# Side-chain replacements in a minibinder against an aphid defective in cullin neddylation protein

The target is a defective in cullin neddylation protein from Aphidomorpha, possibly a single domain of it, and the binder is a three-helix protein of 75 residues. All structures and binding effects described here come from computation rather than measurement.

Target sequence: MGNCFSCLRSKSTTRSVANNSDNEGLNNVLDKTIEGLDSNDLNPPVMALSNGAHSAPVVSSVGSDNCGSLRSSFTCTRLTNIRLNNFSVKSFHTRVQKLFDIYRDPVEDLILIDGIERLCCDLQMSPEEFRILILAWKCDAHQMCRFTRSEFFNGCQTLQVDSISLMKTKLSDVANDLNYNTEEFKSLYRFTFKFGLDNAVGQRILPVDTAIVLWKLVFNVHEPAILERWLNFLESQDNIRGIPKDTWNMFLNFAESVSNGDLSNYDDTEAWPSVFDDFVEYENDQANQNISDKGNGKKHGGVL

Starting binder: MTKEEEKEFNEEILFYRIRGLMAALQEADASEEDYEEMKKFLKEYKKQRKEGKVDIEKFRKQLREIVEKLKKKFK

The target's site includes a helix bearing L26, L30, T33, I34 and L37, the following loop around P44, and an acidic region comprising D246 and the stretch from D267 to E281. Each mutant is made from, and compared with, the current lead, initially the starting binder. Replacements always refer to binder residues.

## 1. I13→L + R17→Y + L70→M

Taken together, these replacements appear to disfavor predicted binding. In the current lead, I13 and R17 of helix 1 rest against target P44 and G36 respectively, while L70 of helix 3 meets target L30. The mutant cannot be placed reliably on the target, and no single replacement can be blamed.

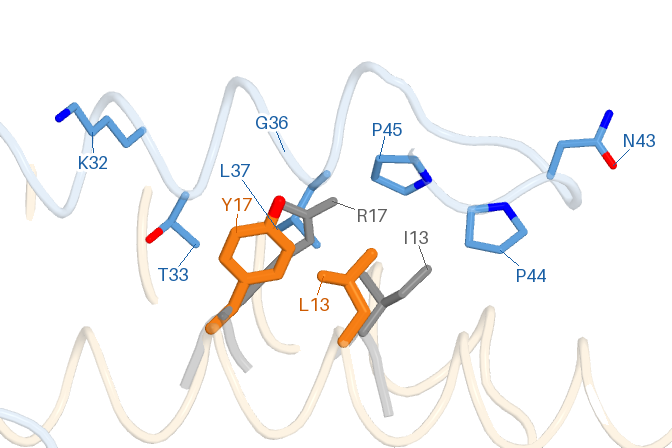
R17→Y and I13→L near target T33, G36, L37 and P44, with old side chains in gray, new ones in orange and target residues in blue. In every panel, a dashed line is a polar contact in that particular model; the description keeps to bonds found in a majority of the models.

## 2. E6→R

The predicted binding outcome for E6→R is a large loss. E6, early in helix 1, has no stable contact with the target, yet reversing its charge leaves the binding mode uncertain. The contacts do not explain this.

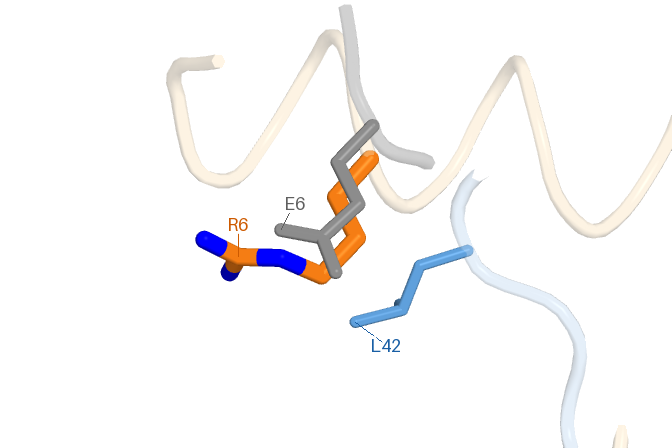
E6→R beside target L42.

## 3. K50→R

Under K50→R, modelled binding is worse. K50 of helix 2 forms salt bridges with target D278 and E281, whereas the mutant has no dependable placement. Arginine preserves the positive charge, so charge alone cannot account for the loss.

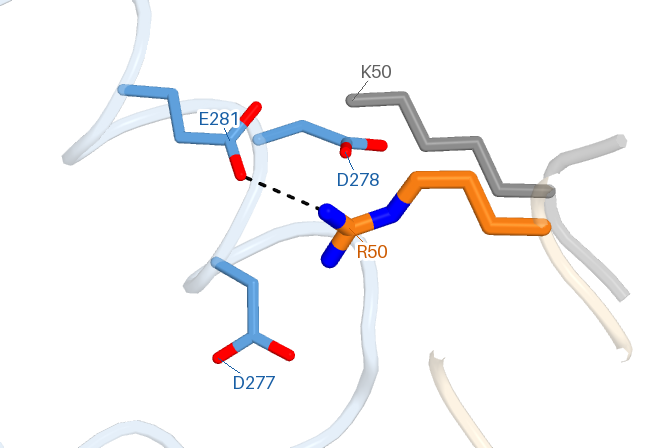
K50→R with target D277, D278 and E281.

## 4. R19→W

Taken on its own, R19→W is predicted to disfavor binding strongly. R19 of helix 1 forms a salt bridge with target D246, lies against M250 and A271, and hydrogen-bonds to the A271 backbone. Tryptophan is neutral, bulky and rigid, and probably cannot reproduce this arrangement. No convincing complex emerges.

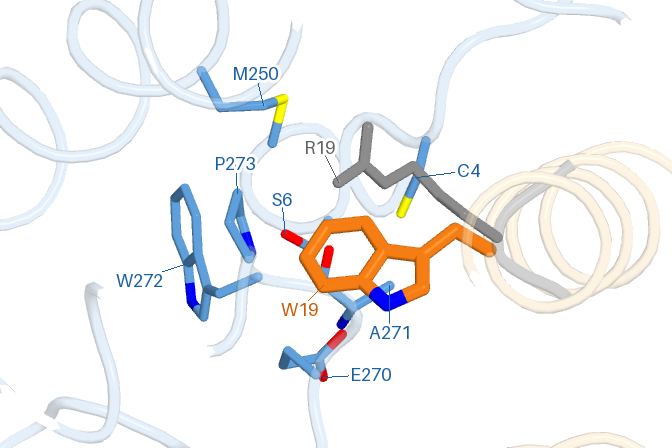
R19→W, laid onto the earlier design's pose, near target M250, A271, W272 and P273.

## 5. E12→R + K39→W + V67→A

Against the current lead, the computed outcome for this combination is a loss. E12 of helix 1 only grazes target P244, but K39 of helix 2 pairs with target D267 and E270 and hydrogen-bonds to T269. V67 of helix 3 covers target L30, T33 and I34. Losing the lysine's charge or the valine's nonpolar bulk could each be costly, but the effects cannot be separated, and the mutant's position is unresolved.

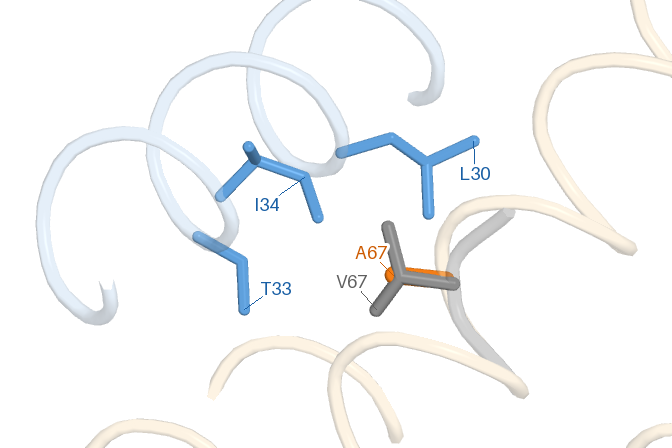
V67→A, laid onto the earlier design's pose, with target L30, T33 and I34.

## 6. F9→Y

Under F9→Y, predicted binding is essentially unaffected. F9 of helix 1 lies against target P44 and R204, whereas tyrosine merely brushes P44. The phenylalanine's contacts therefore seem to contribute little, and the current lead stands.

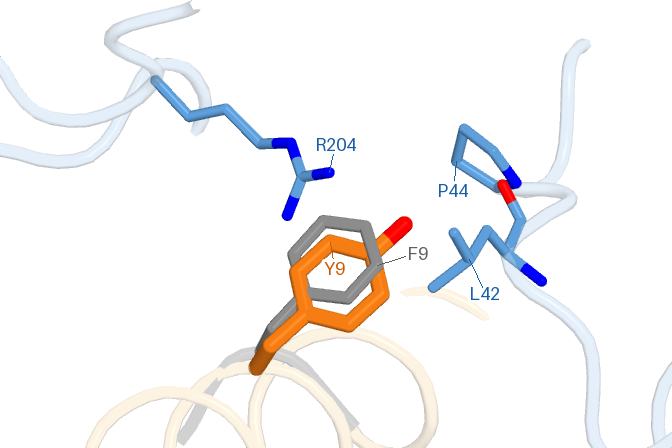
F9→Y among target L42, P44 and R204.

## 7. G20→S

By itself, G20→S appears to disfavor modelled binding. G20 of helix 1 makes only marginal contact with target V29, and the serine mutant has no well-defined binding mode. So faint an original contact offers no clear explanation.

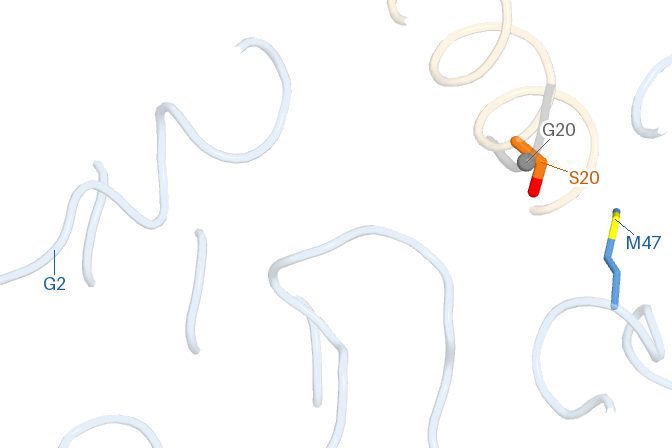
G20→S with target G2 and M47.

## 8. L21→V

The predicted binding outcome for L21→V is a gain. L21 of helix 1 contacts target L30, and valine retains that contact while adding T33. Elsewhere, binder R17 reaches target L37 and binder V67 leaves T33. The shorter, still nonpolar side chain may let helix 1 sit more snugly against the target helix. This mutant becomes the current lead.

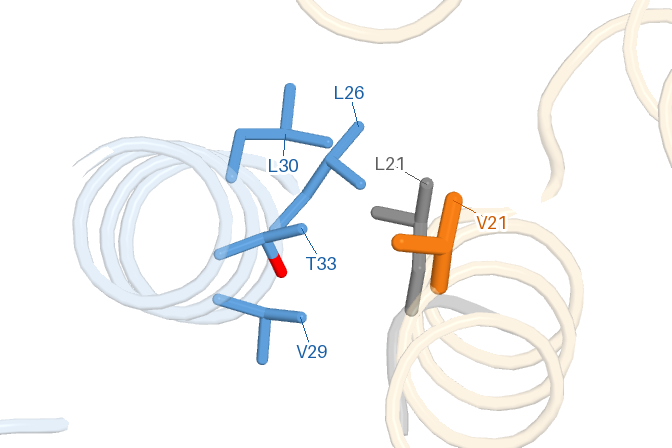
L21→V facing target L26, V29, L30 and T33.

## 9. R19→S

Under R19→S, computed binding is worse. The arginine's interactions with target D246, M250 and A271 disappear, and serine only skims target Q124. The binder shifts, bringing its M1 against target T94, R95 and K98, while its F15, Y16 and R17 lose target A271, D246 and L37 respectively. Since both a small and a large neutral residue fare poorly here, arginine's charge and reach probably help to locate the binder.

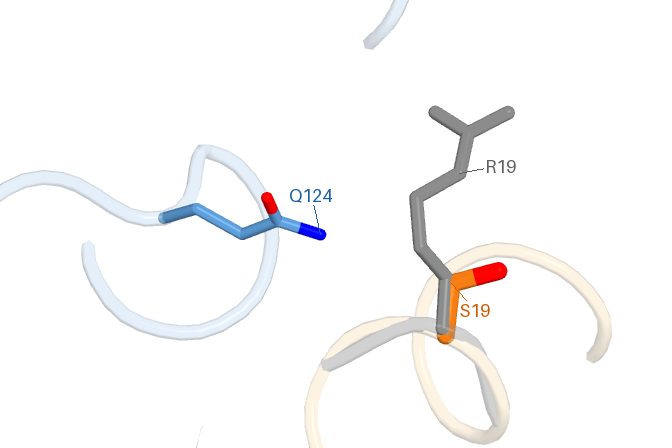
R19→S near target Q124, with the old binder laid onto the new pose.

## 10. K71→E

In isolation, K71→E is expected to disfavor binding strongly. K71 of helix 3 lies along target L30 and forms a salt bridge with D31. Glutamate would turn that attraction into repulsion, a plausible reason why the mutant finds no reliable position.

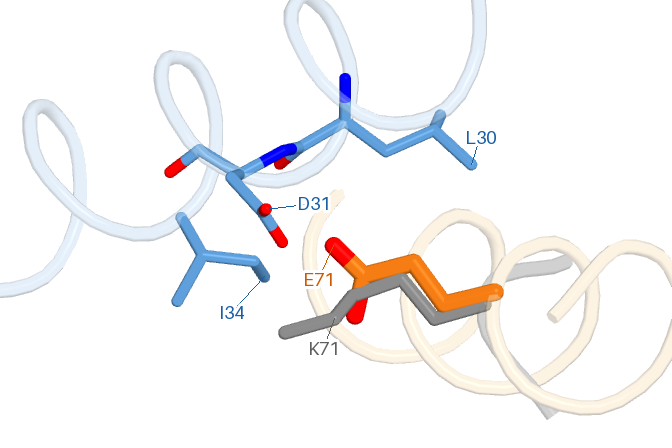
K71→E, laid onto the earlier design's pose, with target L30, D31 and I34.

## 11. F15→I

Relative to the current lead, the modelled outcome for F15→I is a gain. Both residues contact target A271 from helix 1, but the binder moves. Its Y16 gains target P45, and its E12 meets target P244 while approaching the like-charged D246. Binder R17 loses target L37, K39 its salt bridge to target D267, and K46 its hydrogen bond to the target W272 backbone. A smaller aliphatic residue may permit better seating, although this mixed exchange does not clearly explain the gain. F15→I joins L21→V in the current lead.

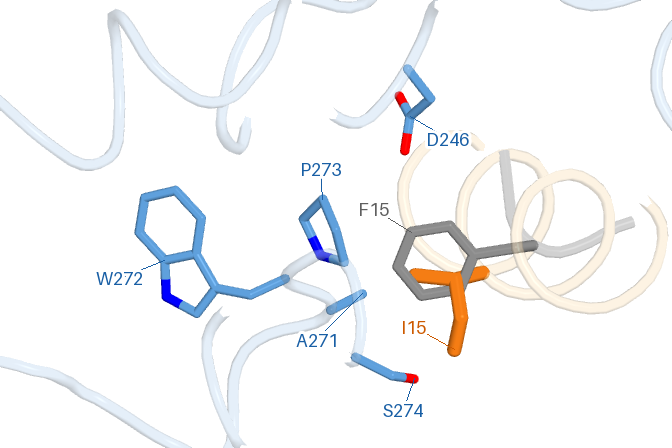
F15→I near target D246, A271, W272 and P273.

## 12. K50→R

Under K50→R, now in the altered background, predicted binding is about the same. Lysine and arginine each form a salt bridge with target E281. The contrast with mutant 3 suggests that the effect depends on the rest of the binder. The current lead is retained.

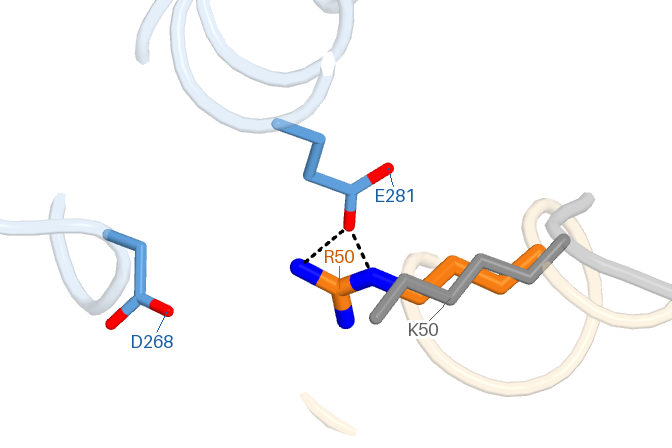
K50→R with target D268 and E281.

## 13. I13→M

On its own, I13→M appears binding-neutral in the prediction. I13 now lies against target N40 and L42, whereas methionine holds no steady contact. Binder Y16 loses target P45, but E12 gains a hydrogen bond to the target S274 backbone and R17 recovers target L37. These changes may offset one another, and the replacement is not kept.

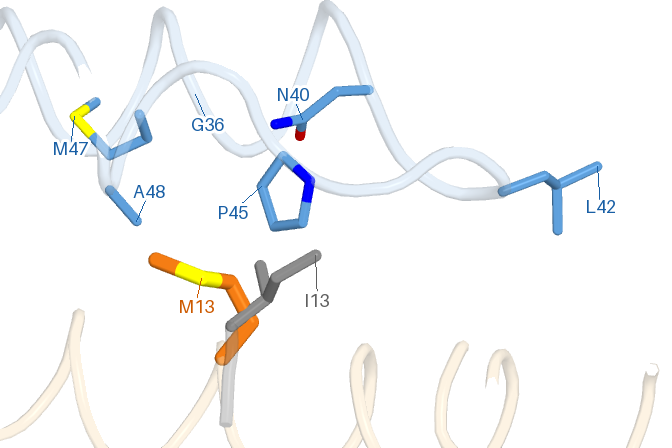
I13→M near target N40, L42, P45 and M47.

## 14. F9→L + G20→N + K50→R

The computed binding outcome for this combination is a gain. Leucine at position 9 keeps target L42 and exchanges I205 for R204. Asparagine reaches target M47, where glycine only grazed V29, and arginine maintains the salt bridge to target E281. Binder E5, I13 and R17 gain target I205, P44 and L37 respectively, while Y16 loses P45.

K50→R alone was neutral in this background, which points toward the helix 1 replacements without isolating either. The earlier loss with serine evidently does not mean that position 20 requires glycine. All three replacements enter the current lead.

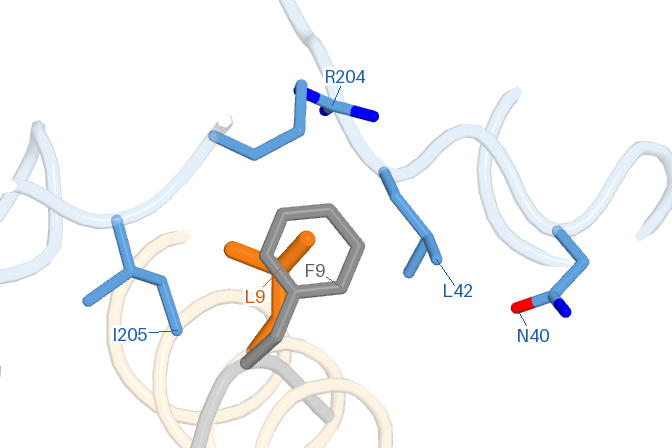
F9→L among target N40, L42, R204 and I205.

## 15. M22→Q

Under M22→Q, predicted binding is worse. M22 of helix 1 lightly touches target T269 and A271. Glutamine keeps only the faint A271 contact, and binder K39 loses its hydrogen bond to target T269. The less polar methionine may help to hold this part of the interface in place, and it is retained.

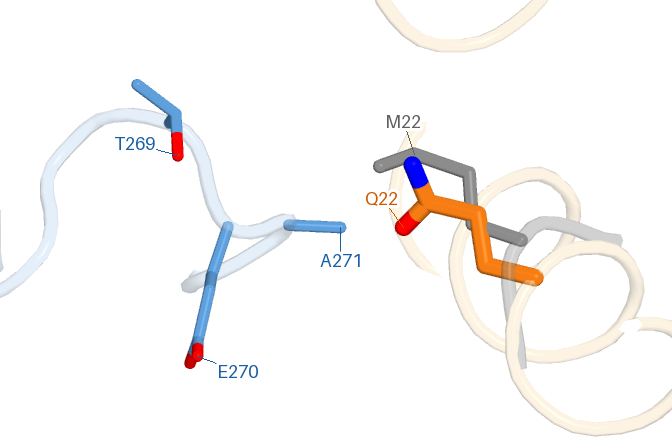
M22→Q beside target T269, E270 and A271.

## The resulting design and the preferences of the site

The best design is mutant 14, carrying F9→L + F15→I + G20→N + L21→V + K50→R. It is predicted to bind far better than the starting binder, with a confidently modelled interface.

Final binder: MTKEEEKELNEEILIYRIRNVMAALQEADASEEDYEEMKKFLKEYKKQRREGKVDIEKFRKQLREIVEKLKKKFK

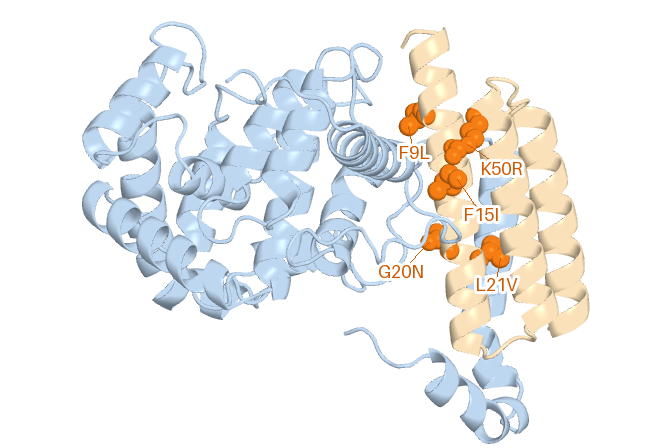
The whole final complex, with the target in pale blue, the binder in pale orange and side chains that differ from the start as orange spheres.

The predictions favor a binder that combines nonpolar coverage with well-placed positive charges. Binder V21, A24, L25, L63, V67, L70 and F74 cover the target helix from L26 to L37, while L9, I13 and Y16 meet the loop from L42 to M47. Larger is not necessarily better: valine is preferred to leucine at position 21, and isoleucine to phenylalanine at position 15, against target A271. Asparagine at position 20 reaches target M47, though its support comes only from a combined mutant.

Among the charges, the evidence is strongest for binder R19, facing target D246 and the A271 backbone, and K71, facing target D31. Binder K46, R49, R50 and R64 also pair with target D277, D278, E281 and D38 respectively, although only position 50 was varied, and arginine alone brought no predicted advantage there.

The predictions argue against tryptophan or serine at binder position 19 and glutamate at 71. They also disfavor E6→R, G20→S and M22→Q, so a residue with little visible contact should not be assumed free to change.